Mutations in a nanobody directed at a SET domain-containing protein

The target is a SET domain-containing protein, and the sequence used may represent a single domain of it.

Target sequence: MKYKPLPFYLTIKQSEVHGLGLFSLTEIPKDTTIGMTHIEIENDLIRTPLGGFINHADKSNCVKKKHNNKWFLKTNEDIKANQELTLTYDLYKP

The binder is a 114-residue nanobody (VHH).

Starting binder sequence: QVQLQESGGGLVQAGGSLRLSCAASGSTFEDIIMGWYRQAPGKQREFVAISRGSDVLLAGSVKGRFTISRDNAKNTVYLQMNSLEPEDTAVYYCNVNVNGQDYWGQGTQVTVSA

The predicted pose of the binder on its target:
């Protein structure tokens, strides 16, 4: 498996919400697994580039899903082209 | 300015196969996202598949049955549809995104009979 920091359909752009953010280049459907945001190694929670660029929204269009020692970003609704991807902040701690 | 030419639709029995083609012209195309969407009567348009270079993303509902591929030299995207089911019946639209602007083909009808 080849690690890629961002899926081919995302880019990083200036956000209207906060600093830089993740944006979709095209429409993508609900329930798409975007990639890994965090991995826990020993007692350390290591944040990936994907996890570092996704911004907060109170009503986010993405959710996180834990699988073993990894957290994955998944779309929770259809995403339009040029739409910012967002997550509700509980990423910093379980 | 971007023009899309779709082909390959038609009537097929359940379990059968079809291959759709979409050629894009009128712009520089080496690194564009091309793909397929479909719309059944009375439903919203639904994502099917996209490709950029050698990377692909398919909707969960068509994984294992559909394959997307492209010929970058011809700026043409293909959708190979196998094991077709009546629920795959729809107008299939080619889409390209160039600089944030979506361009859509005219659509090609795919009808899968029981």
């Amino acid at each position: 498996m080849k690690y890629k920091p961002l899926p081919f359909y995302l880019t990083i752009k200036q956000s209207e919400v906060h600093g830089l953010g993740l944006f979709s280049l095209t429409e993508i459907p609900k329930d798409t697994t975007i990639g890994m945001t965090h991995i826990e190694i020993e007692n350390d929670l290591i944040r990936t580039p994907l996890g570092g660029f996704i911004n907060h929204a109170d009503k986010s269009n993405c959710v996180k899903k834990k699988h073993n020692n990894k957290w994955f970003l998944k779309t929770n609704e259809d995403i339009k082209a040029n739409q910012e991807l967002t997550l509700t902040y509980d990423l910093y701690k379980p | 300015q971007v023009q899309l030419q779709e082909s390959g639709g038609g009537l097929v029995q359940a379990g059968g196969s079809l291959r759709l083609s979409c050629a894009a012209s009128g712009s520089t195309f080496e690194d564009i996202i091309m793909g397929w969407y479909r719309q059944a009567p009375g439903k919203q348009r639904e994502f099917v598949a996209i490709s950029r270079g050698s990377d692909v993303l398919l909707a969960g509902s068509v994984k294992g049955r559909f394959t997307i591929s492209r010929d970058n030299a011809k700026n043409t995207v293909y959708l190979q549809m196998n094991s077709l089911e009546p629920e795959d019946t729809a107008v299939y639209y080619c889409n390209v995104n160039v600089n944030g602007q979506d361009y859509w083909g005219q659509g090609t009808q795919v009808t899968v009979s029981a």

Residues are numbered sequentially along each chain, not by an antibody scheme. The site is formed by target loops. It includes an aromatic pair, Phe8 and Tyr9, the stretch from Leu25 to Pro29, and Lys4, Thr32, Ala81 and Asn82. Initially, the binder's CDR1 and CDR2 cover the aromatic pair, its framework meets target Thr26, Glu27 and Pro29, and its CDR3 reaches target Asn82.

All structures and outcomes described here are model predictions, and none has been tested by experiment. Each round mutates the reference, meaning the best binder so far, and is compared with it.

Round 1. The predicted verdict on Asn97Arg is improved binding. In CDR3, Asn97 only grazes target Leu25 and Ala81, whereas arginine lies against Leu25 and hydrogen-bonds to its backbone. Its length and terminal hydrogen-bond donors probably suit this reach. Elsewhere, binder Ile50 shifts from target Tyr9 to Thr26, binder Tyr37 loses its hydrogen bond to the target Glu27 backbone, and binder Asp102 no longer sits near the like charge of Glu27. The variant becomes the reference.

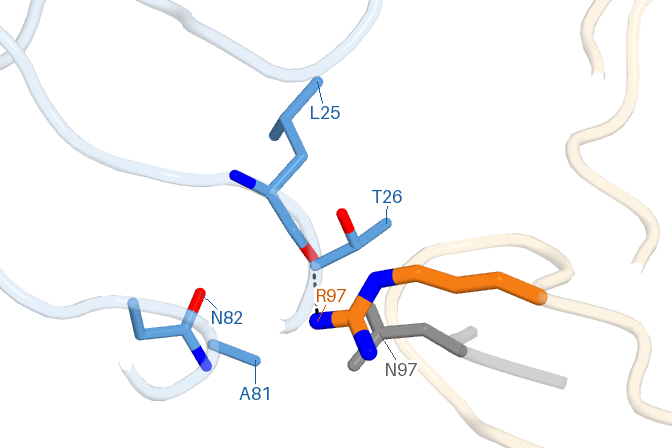
Asn97Arg near target Leu25, Thr26, Ala81 and Asn82, with the old side chain in gray, the new one in orange and target residues in blue. The close-ups each come from a single predicted structure, whose polar contacts are dashed; the discussion ignores those that don't recur across predictions.

Round 2. If Ile33Ser+Arg52Lys+Leu57Met is introduced, binding is expected to be far poorer. Ile33 in CDR1 and Arg52 and Leu57 in CDR2 all contact target Phe8 in the reference, and the variant cannot be placed reliably on the target. Disturbing the cover of this ring from several sides is a plausible cause, but no single mutation can be blamed.

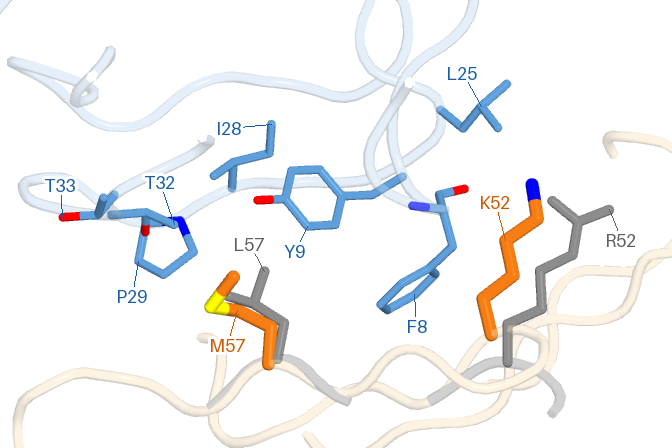
Arg52Lys and Leu57Met, overlaid on the reference pose, near target Phe8, Tyr9 and Thr32.

Round 3. The Arg52Tyr+Asp55Val variant is predicted to bind much worse. Both original CDR2 residues rest against target Phe8, and Asp55 also forms a salt bridge with target Lys4. Valine cannot make that bridge, and tyrosine is more rigid than arginine. Either change may matter, but the modelled complex is too uncertain to show new contacts.

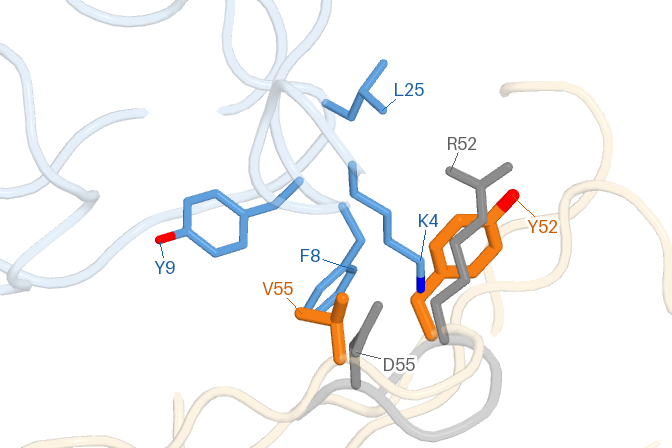
Arg52Tyr and Asp55Val, overlaid on the reference pose, near target Lys4, Phe8 and Tyr9.

Round 4. Following Asp55Asn+Val56Ser+Arg97Gln, the binder is expected to hold the target far less tightly. The mutations remove the charge that pairs with target Lys4 and shorten the side chain that reaches the target Leu25 backbone, while Val56 in CDR2 only brushes target Phe8 to begin with. No dependable binding mode emerges, and the effects cannot be separated.

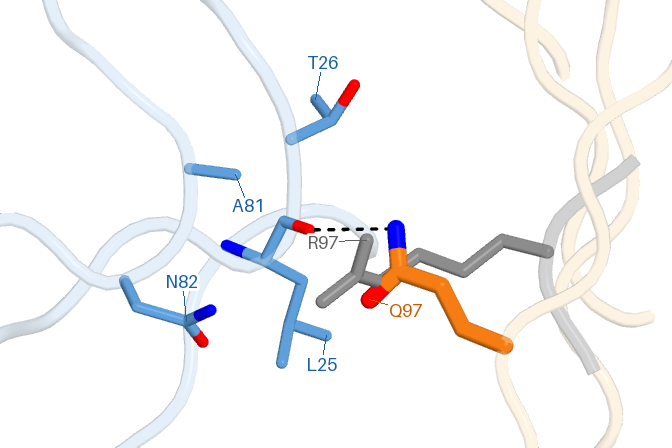
Arg97Gln near target Leu25, Thr26, Ala81 and Asn82.

Round 5. For the Ile50Phe+Arg97Phe variant, predicted affinity falls steeply. Ile50 in CDR2 sits against target Phe8 and Thr26, where a ring may be too bulky, and a phenylalanine side chain at position 97 cannot hydrogen-bond to target Leu25. Both explanations are tentative because the variant's placement is unresolved.

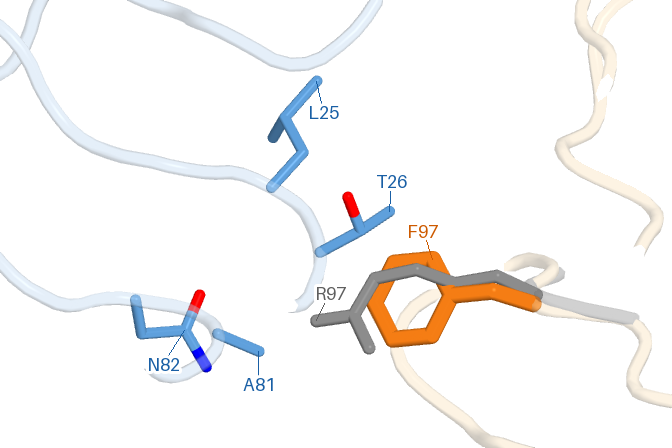
Arg97Phe, overlaid on the reference pose, near target Leu25, Thr26 and Ala81.

Round 6. The overall prediction for Gly53Glu is essentially unchanged binding. Neither glycine nor glutamate at this CDR2 position makes a persistent contact with the target, which may be why the added charge is tolerated. The reference remains the round 1 design.

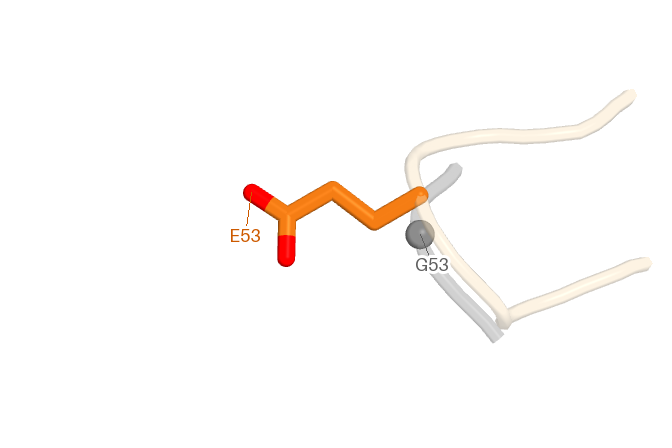
Gly53Glu, with no target residue close enough to be drawn.

Round 7. The computed verdict on Leu57Ile is greatly reduced binding. Leu57 lies against target Phe8 and Tyr9, and with isoleucine no reliable complex is obtained. The two side chains are alike in size and hydrophobicity, but isoleucine branches closer to the backbone. This suggests that the position is sensitive to exact shape.

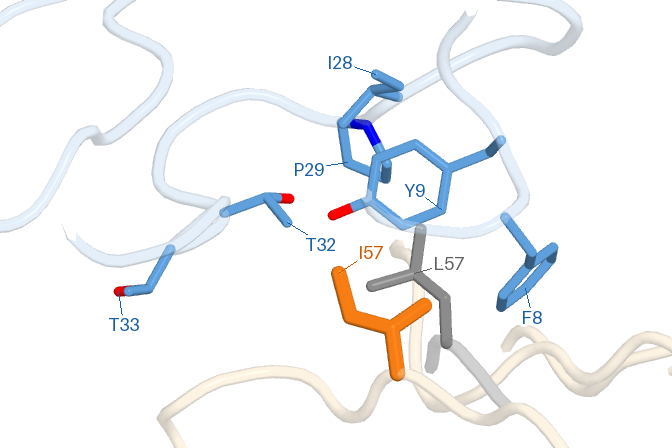
Leu57Ile near target Phe8, Tyr9, Pro29 and Thr32.

Round 8. If Gly53Glu+Ser54Glu+Asp102Phe is introduced, binding is predicted to be better. In CDR3, Asp102 has no lasting target contact, whereas phenylalanine packs against target Thr26 and Ala81, whose methyl groups offer a small nonpolar surface. CDR2 positions 53 and 54 have no steady contacts before or after. The ring is the most visible explanation, although its contribution is not isolated. All three mutations enter the reference.

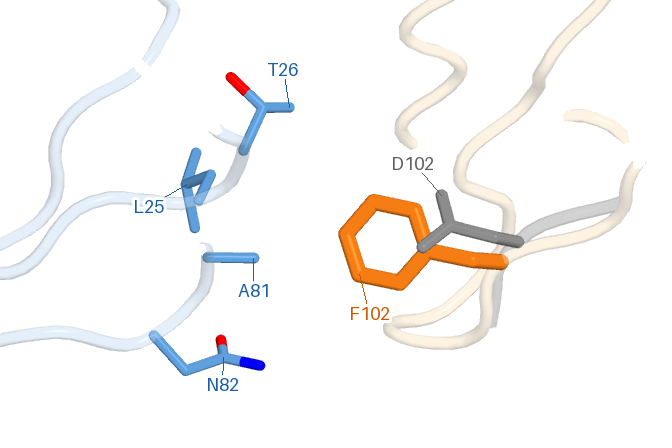
Asp102Phe near target Leu25, Thr26, Ala81 and Asn82.

Round 9. The Arg52Tyr+Asp55Phe+Phe102Trp variant is modelled as binding much worse. In the current reference, Arg52 hydrogen-bonds to the target Phe8 backbone, Arg52 and Asp55 both touch Phe8, and Phe102 covers target Thr26 and Ala81. The bulkier replacements may crowd these sites, but there is no trustworthy structure from which to judge.

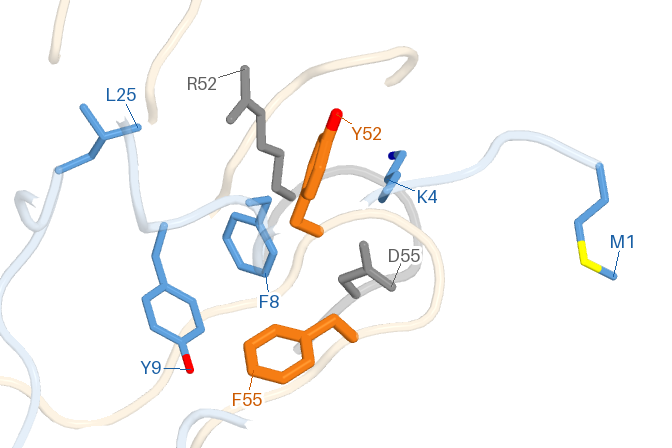
Arg52Tyr and Asp55Phe near target Lys4, Phe8 and Tyr9.

Round 10. Following Ile33Tyr, the binder is predicted to bind far less tightly. Ile33 contacts target Leu25 and Thr26. Tyrosine keeps Thr26, gives up Leu25, and both packs against target Phe8 and hydrogen-bonds to its backbone. Binder Tyr37 gains a hydrogen bond to target Glu27, but binder Arg52 loses its bond to Phe8 and binder Phe102 leaves Thr26. The larger ring appears to unsettle neighbouring contacts.

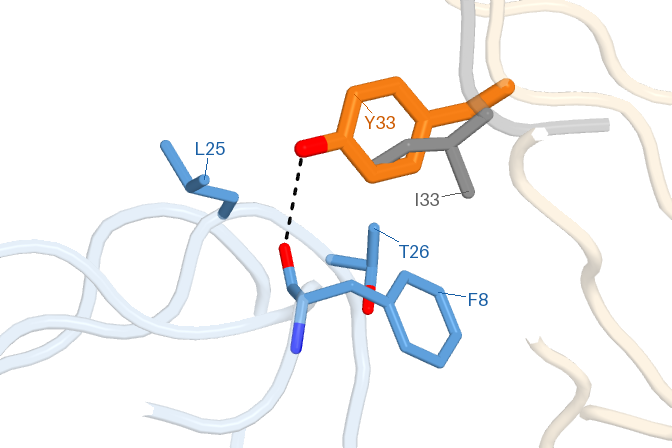
Ile33Tyr near target Phe8, Leu25 and Thr26.

Round 11. For the Ala59Phe variant, computed affinity drops sharply. Ala59 in CDR2 has no stable contact with the target, while phenylalanine reaches target Pro29 and Thr32. This added packing does not account for the loss.

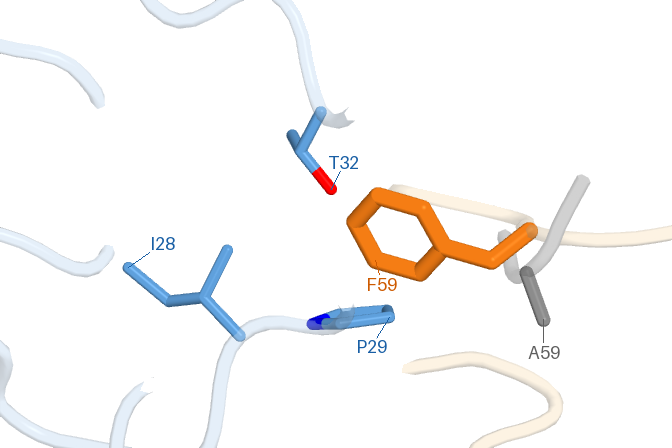
Ala59Phe near target Ile28, Pro29 and Thr32.

Round 12. The overall prediction for Phe102Glu is poorer binding. The packing against target Thr26 and Ala81 disappears, and glutamate, like the original aspartate, finds no steady partner. This single mutation supports the inference that the patch prefers a nonpolar ring to an acid.

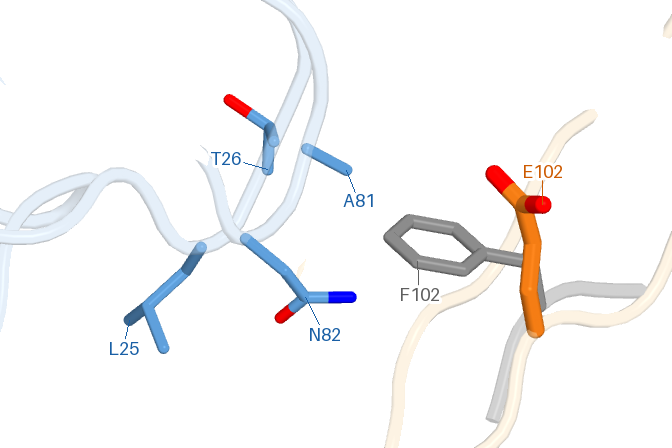
Phe102Glu near target Leu25, Thr26, Ala81 and Asn82.

Round 13. The predicted verdict on Asp55Val+Leu57Tyr+Arg97Trp is much weaker binding. In the reference these positions contact target Phe8, the Phe8 and Tyr9 pair, and Leu25, respectively. The variant has no well-defined placement. Replacing Leu57 could be enough, given round 7, but the other mutations may contribute.

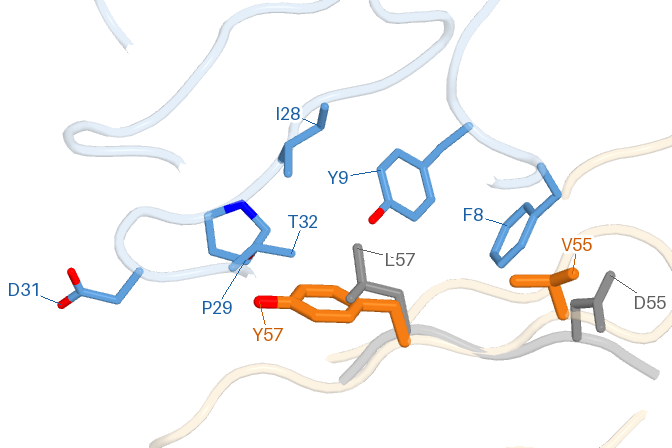
Asp55Val and Leu57Tyr, overlaid on the reference pose, near target Phe8, Tyr9, Pro29 and Thr32.

Round 14. If Ile33Trp is introduced, binding is expected to be far poorer. Tryptophan retains target Leu25 and Thr26 and adds Phe8 and Tyr9. New polar contacts form elsewhere, including a salt bridge from binder Glu53 to target Lys4. However, binder Tyr37 stops packing against target Glu27, binder Ile50 leaves Thr26, and binder Arg52 loses its hydrogen bond to Phe8. As with tyrosine, the ring probably fits only by rearranging its surroundings.

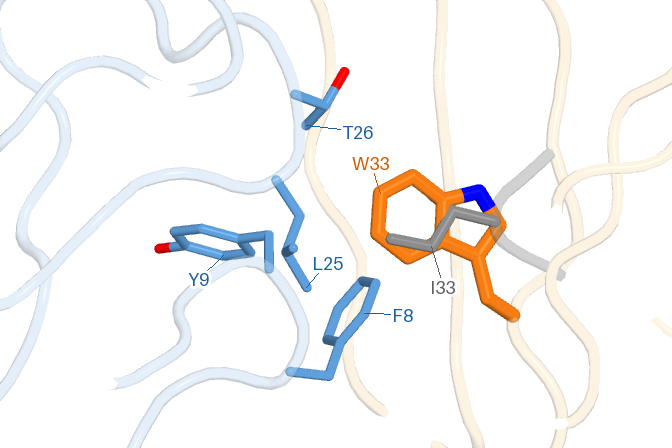
Ile33Trp near target Phe8, Tyr9, Leu25 and Thr26.

Round 15. The Ile50Tyr+Arg97Lys variant is predicted to bind much worse. Tyr50 keeps the contacts with target Phe8 and Thr26, and Lys97 keeps the hydrogen bond to target Leu25 but not the packing. Binder Ile33 shifts from Leu25 to Phe8, binder Arg52 loses its bond to Phe8, and binder Phe102 leaves Thr26. New contacts from binder Tyr37 and Leu57 to target Glu27 and Pro29 evidently do not compensate. Either mutation could be responsible.

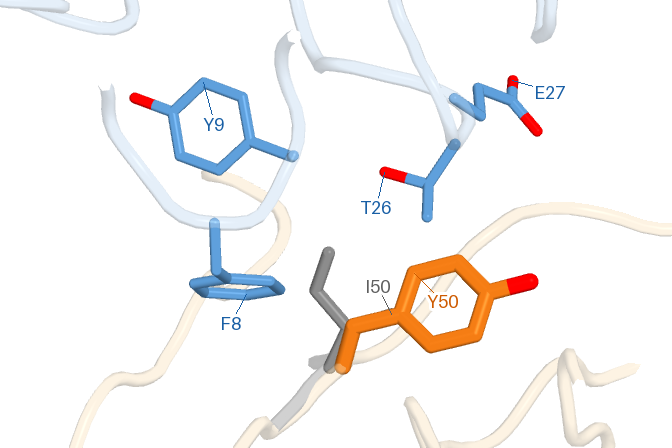
Ile50Tyr near target Phe8, Tyr9, Thr26 and Glu27.

Round 16. Following Ile32Asp+Leu58Tyr, the binder is expected to bind more tightly. Neither position 32 in CDR1 nor position 58 in CDR2 contacts the target steadily, before or after, although binder Ile33 gains packing against target Phe8. An indirect effect on the loops is possible, but the contacts do not establish a cause. Both mutations enter the reference.

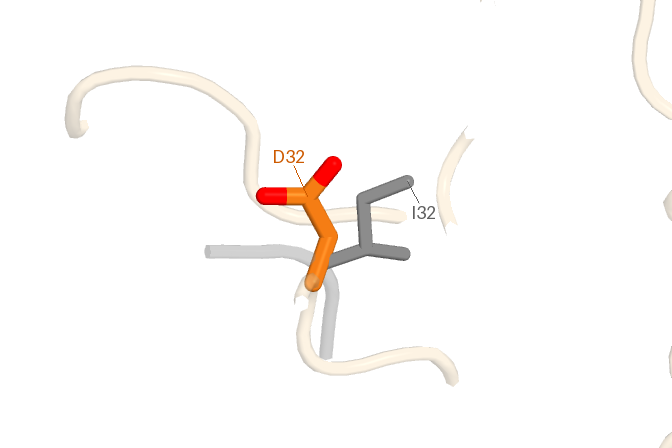
Ile32Asp, with no target residue close enough to be drawn.

Round 17. For the Ile50Leu+Leu57Glu+Arg97Tyr variant, predicted affinity falls steeply. Ile50 and Leu57 both cover target Phe8 and Tyr9 in this reference, Leu57 also touches target Thr32, and Arg97 holds target Leu25. A charge against the aromatic pair is plausibly costly, but the complex is poorly determined and the mutations are not tested separately.

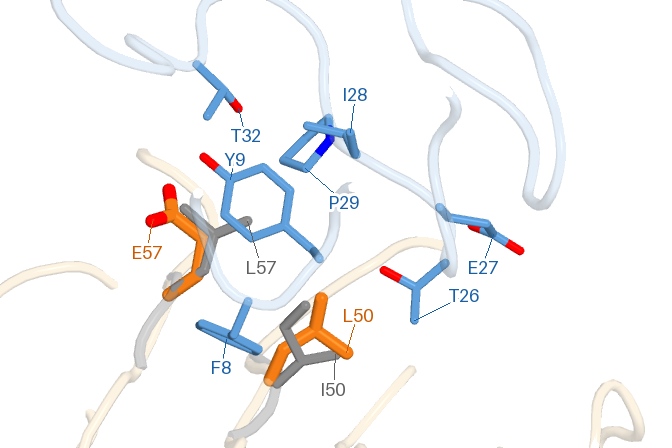
Ile50Leu and Leu57Glu, overlaid on the reference pose, near target Phe8, Tyr9, Thr26 and Thr32.

The best design overall is that of round 16, carrying Ile32Asp+Gly53Glu+Ser54Glu+Leu58Tyr+Asn97Arg+Asp102Phe. It is predicted to bind far better than the starting nanobody, and its interface is modelled with confidence.

Final binder sequence: QVQLQESGGGLVQAGGSLRLSCAASGSTFEDDIMGWYRQAPGKQREFVAISREEDVLYAGSVKGRFTISRDNAKNTVYLQMNSLEPEDTAVYYCNVRVNGQFYWGQGTQVTVSA

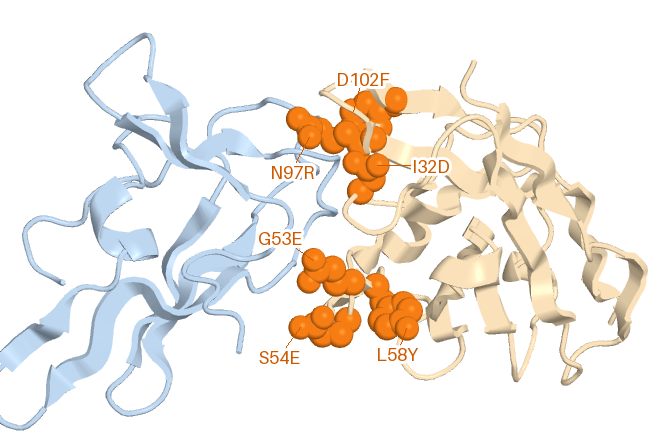
The final complex, with the target in pale blue, the binder in pale orange and side chains that differ from the start as orange spheres.

Against this target, the predictions favor a closely fitted cover for its Phe8 and Tyr9, built from binder Ile33, Ile50 and Leu57 with Arg52 and Asp55 alongside. The single mutations point to a compact aliphatic residue at position 33 and to leucine specifically at 57. Positions 50, 52 and 55 change only in combinations, so the case for preserving them is less direct.

In CDR3, the predictions favor arginine at 97, which both packs against target Leu25 and bonds to its backbone, and phenylalanine at 102, over target Thr26 and Ala81. Complementary charges border the final interface. Binder Arg45 pairs with target Glu27, beside the packing of binder Phe47 on Glu27 and Pro29. Binder Glu53, Glu54 and Asp55 pair with target Lys4, and Glu53 also with target Lys2, although these bridges vary between models and Gly53Glu alone has little predicted effect. Binder Asp32 and Tyr58 are favored as a pair, without steady contacts of their own.

The predictions argue against large rings at binder positions 33 and 59, an acid at 102, and even a conservative change at 57. Additional contacts do not by themselves improve predicted binding at this site.